The target is Plasmid stabilization protein.

Target sequence: MSRLIWSRSALGDVQRLHRFLVSKNPDAARRSIAAIRRGVRILAALPASGRPAEDMEVEYRELVIGFGDSGYVVLYRYDGATAVILAVRHQKEAGY

Starting minibinder: NLTEERREVIEIVRRWLRIVKEYPKAGKEELLLVYEMVDGTPDEVLKAELRRLIREFGFTKADAQ

The predicted pose of the binder on its target:
């Protein structure tokens, strides 16, 4: 299995996304974090499962995590042994 | 600066732990993610400081189950 490392930026992204949701719907916030956790754990087993990130170097990939009618996009870098999670955004957000 | 990056990570985790305290039923998955992040942290100084921070908030791994 590949090693997973969370960047400071990605941790901040997830904390921001969670803070936004938890004040509105704690159950949805919990489920969103669980979906992100499950999706990211797939990268440990299947690091090439994401799609190539557009306009970035070859090692940069995106994992799309479905959640309800939308979802999250995880930007990560994979070097053959380690997947570094670089950013997390909601699919309705503009870019990173 | 490695020391500044460690401080920034600690403050991100502190904010998460404050939210977990405020919303304990909604915070279970958040606490699990924090433990997974700490377990995967290669920086031993940062790992030790994050574990200390979790203890200061009164959390254990059992709280995430």
């Amino acid at each position: 299995m590949s090693r997973l490392i969370w960047s400071r930026s990605a941790l901040g992204d997830v904390q921001r996304l969670h803070r936004f949701l938890v004040s509105k719907n704690p159950d949805a916030a919990r489920r969103s974090i669980a979906a992100i956790r499950r999706g990211v754990r797939i990268l440990a087993a299947l690091p090439a499962s994401g799609r190539p990130a557009e306009d970035m170097e070859v090692e940069y990939r995106e994992l799309v995590i479905g959640f309800g009618d939308s979802g999250y996009v995880v930007l990560y870098r994979y070097d053959g042994a380690t997947a570094v999670i670089l950013a997390v955004r909601h699919q309705k957000e503009a870019g990173y | 600066n490695l020391t500044e990056e460690r401080r920034e990570v600690i403050e991100i985790v502190r904010r998460w732990l404050r939210i977990v305290k405020e919303y304990p039923k909604a915070g279970k998955e958040e606490l699990l993610l924090v433990y997974e992040m700490v377990d995967g942290t290669p920086d031993e100084v940062l790992k030790a400081e994050l574990r200390r921070l979790i203890r200061e908030f009164g959390f254990t791994k059992a709280d995430a189950q």

Every structure and binding effect described here is computed rather than measured.

What does E8H, in the binder's first helix, do to the starting design?

Result: Predicted binding is about the same, and the starting design stays. Histidine gives up the glutamate's salt bridge to target R8 but still rests against that arginine, so this charge pair appears dispensable.

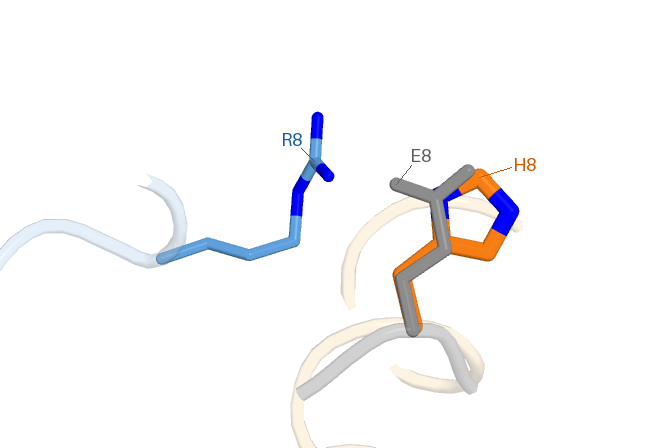
E8H beside target R8, with the old side chain in gray, the new one in orange and target residues in blue. Each close-up shows one of several predicted models, with close polar atoms joined by dashes; the discussion ignores those that don't recur across predictions.

How does E29V, in the second helix, fare?

Result: The predicted loss is large. Binder E29 lies against target R30, I33 and A34 and forms a salt bridge with R37. Valine is shorter and uncharged, so it probably cannot do both jobs, though the variant has no reliable modelled pose to confirm this.

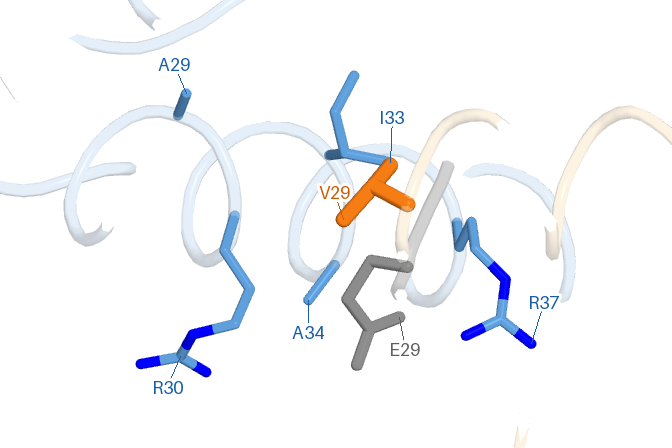
E29V laid onto the earlier design's pose, near target R30, I33, A34 and R37.

What happens with R15V, in the first helix?

Result: The variant comes out behind in the prediction. Binder R15 only grazes target Q15, and the variant cannot be placed with confidence, so contacts do not explain the loss. Valine's low preference for helices may contribute.

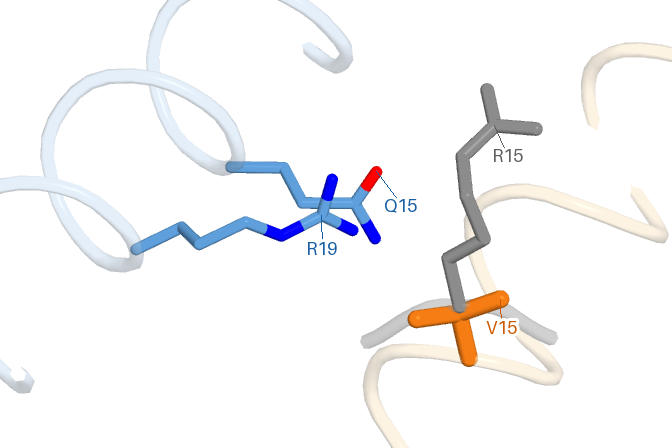
R15V near target Q15 and R19.

What if W16M replaces a first-helix tryptophan with methionine?

Result: Predicted binding is much stronger, and W16M is carried forward. Tryptophan touches target V14 and Q15, whereas methionine keeps only Q15, against which binder R15 now also settles. A slim, flexible side chain may fit the target helix more easily than a rigid double ring.

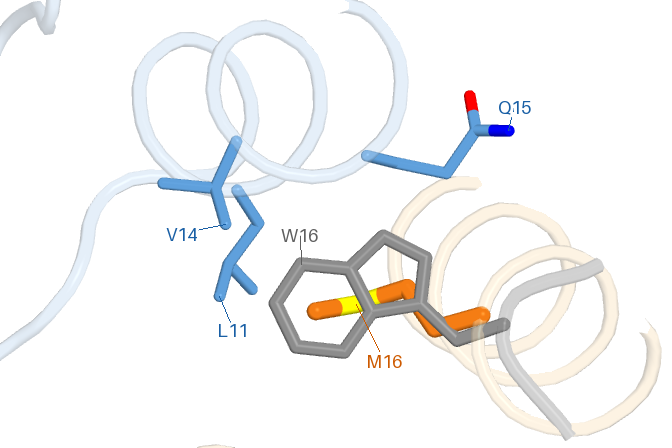
W16M near target L11, V14 and Q15.

How does I19L/L32K, one substitution in each helix, compare with the best design so far?

Result: The predicted effect is positive, and both substitutions are kept. Binder L19 meets target R19 as isoleucine does. Binder K32 retains the contact with target R37, although it brings two positive charges close together. These contacts do not explain the gain, and neither substitution can be credited alone.

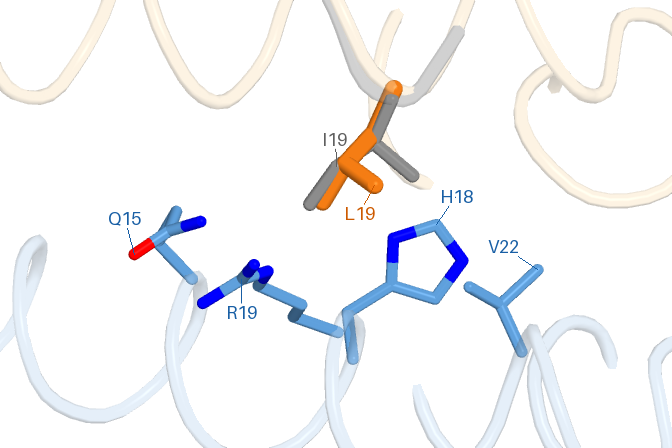
I19L near target Q15, H18, R19 and V22.

What does A26E do, early in the second helix?

Result: Predicted binding is much weaker. Binder A26 sits against target P26, and the variant has no dependable pose. A longer, charged side chain may not fit where a methyl group does.

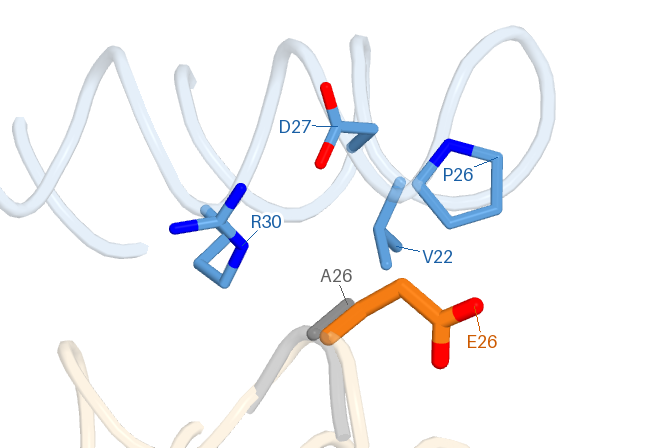
A26E overlaid on the earlier design's pose, near target V22, P26, D27 and R30.

What if E29Q turns the binder's glutamate into its amide?

Result: The predicted effect is strongly negative. Glutamine has nearly the same shape but cannot form the salt bridge with target R37. No trustworthy pose emerges, yet together with E29V this suggests that the negative charge itself matters.

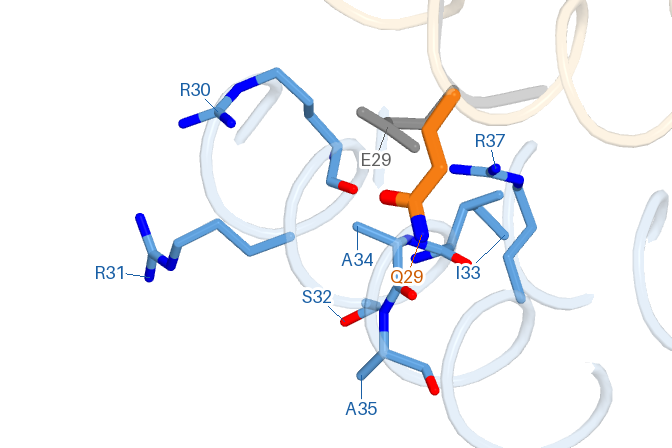
E29Q laid onto the earlier design's pose, near target R30, I33, A34 and R37.

How does I12L/E29P fare?

Result: It falls far behind in the prediction, with no reliable placement. Binder I12, in the first helix, touches target R8, L11 and G12. Proline at binder position 29 removes the salt bridge to target R37 and may distort the second helix. That could account for the loss, leaving the effect of I12L unknown.

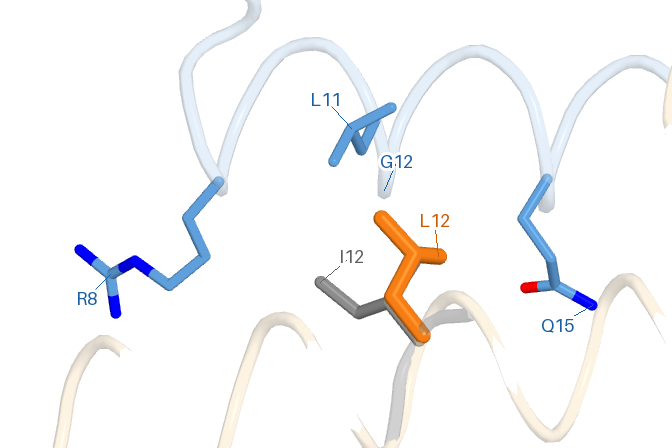
I12L overlaid on the earlier design's pose, near target R8, L11, G12 and Q15.

What happens when A26W puts tryptophan in place of alanine?

Result: There is a large predicted loss, and the binding arrangement is uncertain. Both a charged and an aromatic replacement do poorly opposite target P26, which points to size as the likely problem.

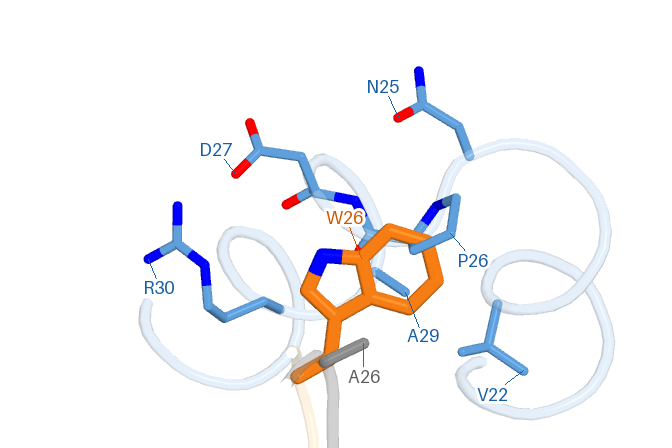
A26W laid onto the earlier design's pose, near target V22, P26 and R30.

What does Y23G do, in the loop between the first two helices?

Result: Predicted binding is far weaker. Binder Y23 leans on target V22, and glycine has no side chain to offer. The variant cannot be positioned reliably, but the missing ring and a looser loop are both plausible causes.

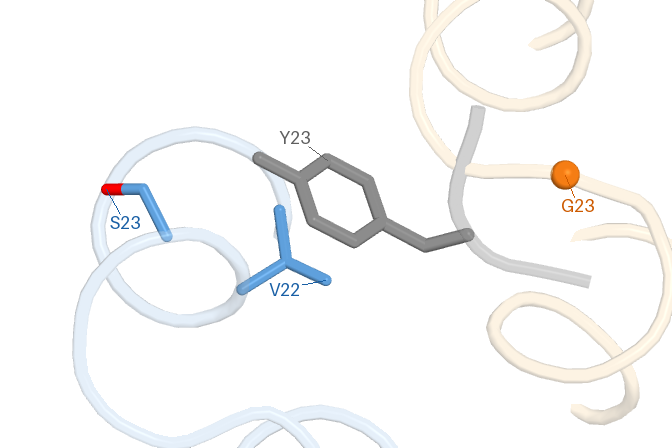
Y23G overlaid on the earlier design's pose, near target V22 and S23.

How does E30Y, in the second helix, change the prediction?

Result: The variant comes out ahead in the prediction, and E30Y joins the best design so far. Tyrosine loses the glutamate's hydrogen bond to target H18 but lies against both H18 and I33, a surface that probably suits a ring. Elsewhere, binder V9 and M16 reach target L11 and binder E5 pairs with target R8, while a few contacts lapse, including that of binder A26 with target P26.

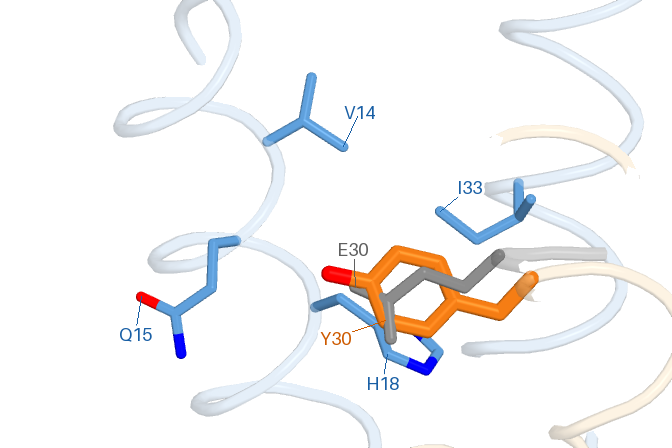
E30Y near target V14, Q15, H18 and I33.

What about M37F, farther along the same helix?

Result: The predicted loss is large. Binder M37 nestles among target W6, L11 and V14. Phenylalanine keeps the first two but loses V14, and several first-helix contacts shift. This hydrophobic patch seems to suit a chain that can bend better than a rigid ring.

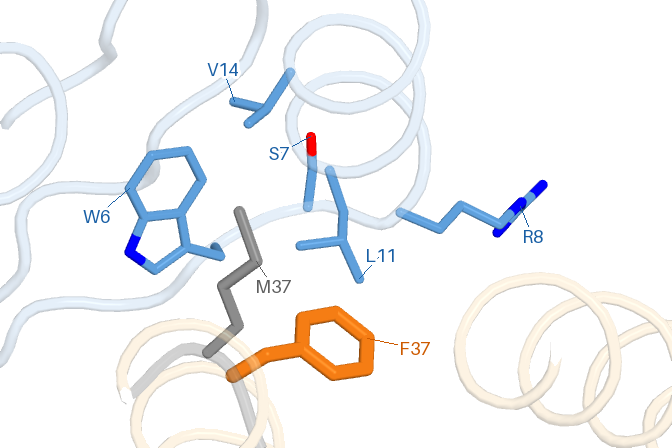
M37F near target W6, L11 and V14.

How does the pair M16R/Y30S fare?

Result: The predicted effect is strongly negative, and no dependable pose is found. Binder M16 now covers target L11, V14 and Q15, while binder Y30 covers target H18 and I33. Arginine would bring charge to a largely nonpolar patch and serine would remove the ring, so either or both could be responsible.

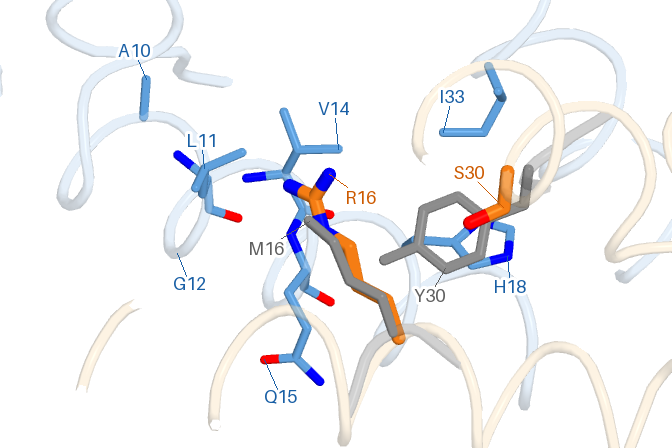
M16R/Y30S laid onto the earlier design's pose, near target L11, V14, Q15, H18 and I33.

What does L19W do, late in the first helix?

Result: Predicted binding is much weaker. Binder L19 rests on target H18 and R19, whereas tryptophan trades R19 for V22. The salt bridge from binder E5 to target R8 also disappears, suggesting that the bulky ring shifts how the whole helix sits.

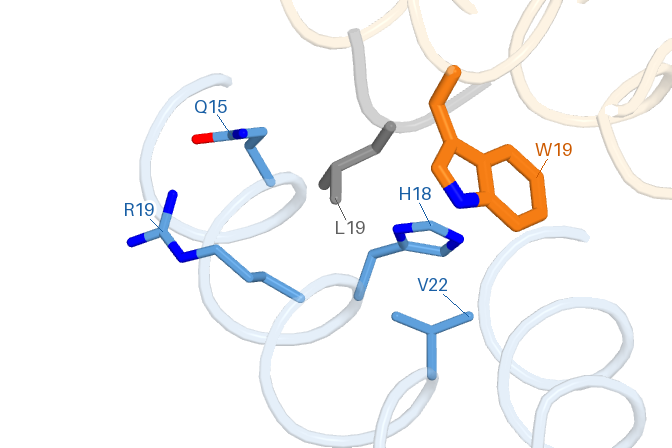
L19W near target Q15, H18, R19 and V22.

What happens when R15S/K25Q removes a positive charge from each of the first two helices?

Result: The predicted effect is about neutral, and neither substitution is kept. Binder S15 makes a backbone hydrogen bond with target Q15 in place of the arginine's packing. Binder K25 only brushes target R30, while Q25 meets target P26. Arginine therefore seems unnecessary at position 15, at least in this pairing, despite the loss with valine.

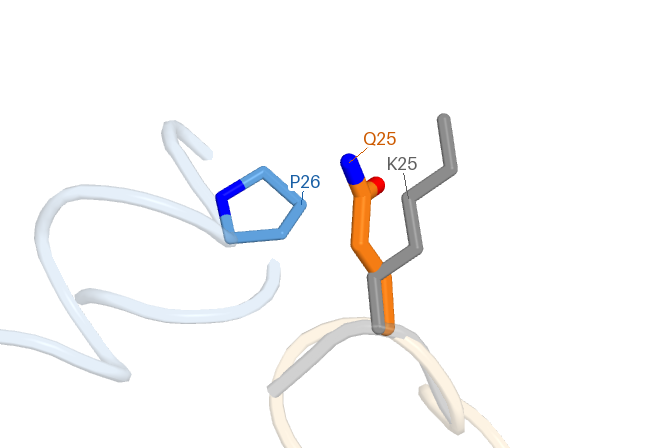
K25Q beside target P26.

How does L19F compare with the best design so far?

Result: It comes out far behind in the prediction. Like tryptophan, phenylalanine keeps target H18 and exchanges R19 for V22, and binder Y23 loses its own contact with target V22. Both results suggest that aromatic rings fit this position poorly.

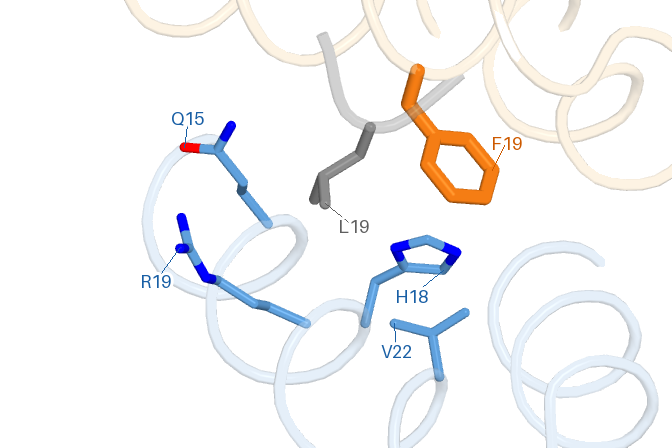
L19F near target Q15, H18, R19 and V22.

What if K32F replaces a second-helix lysine with phenylalanine?

Result: There is a large predicted loss. Phenylalanine still touches target R37 and removes the nearby like charge, so the local contacts do not explain the outcome. Relieving an apparent repulsion does not guarantee a predicted gain.

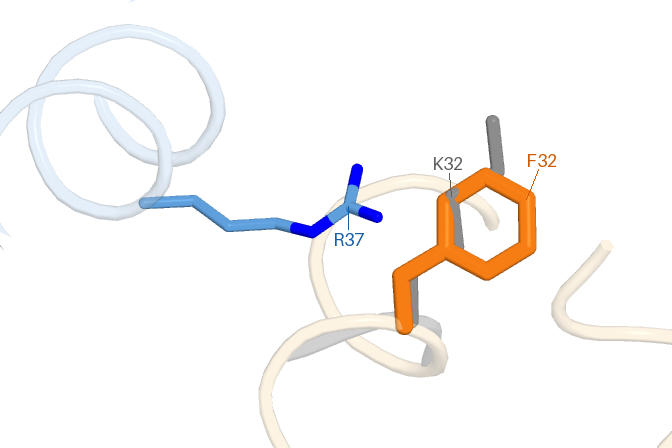
K32F beside target R37.

What does E5H do, near the start of the first helix?

Result: Predicted binding is essentially unchanged, and E5 stays. Histidine loses the salt bridge and hardly reaches target R8. As with E8H, one of the two binder glutamates near this arginine appears replaceable.

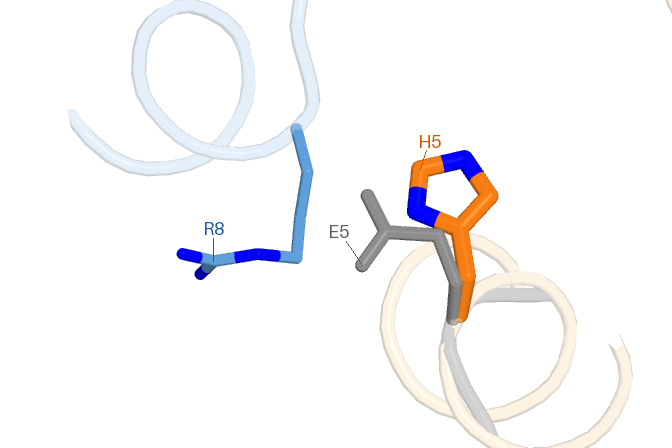
E5H beside target R8.

The best design overall carries W16M/I19L/E30Y/L32K. Its predicted binding is much stronger than that of the start, and its interface is modelled with confidence.

Final sequence: NLTEERREVIEIVRRMLRLVKEYPKAGKEYLKLVYEMVDGTPDEVLKAELRRLIREFGFTKADAQ

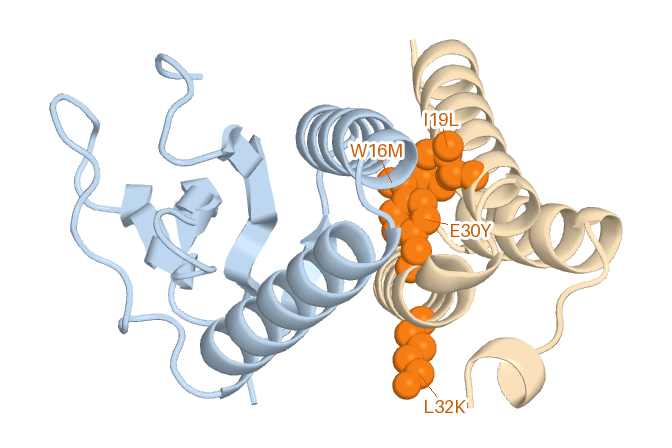
The whole final complex, with the target in pale blue, the binder in pale orange and the side chains of W16M/I19L/E30Y/L32K as orange spheres.

Against this target, the predictions favor a center of nonpolar, nonaromatic side chains: binder M16 on target L11, V14 and Q15, binder M37 on target W6, L11 and V14, and binder L19 on target H18 and R19. Aromatic rings are favored at two other places, with binder Y23 against target V22 and S23 and binder Y30 against target H18 and I33.

They also favor a small alanine at binder position 26 and a glutamate at 29 to pair with target R37. Lysine at binder position 32 is preferred to phenylalanine, for unclear reasons. The salt bridges from binder E5 and E8 to target R8 seem to matter less, although the two glutamates are never replaced together.

In the binder, the predictions argue against aromatic rings at 16, 19, 32 and 37, larger side chains at 26, valine at 15, glycine at 23 and loss of the negative charge at 29.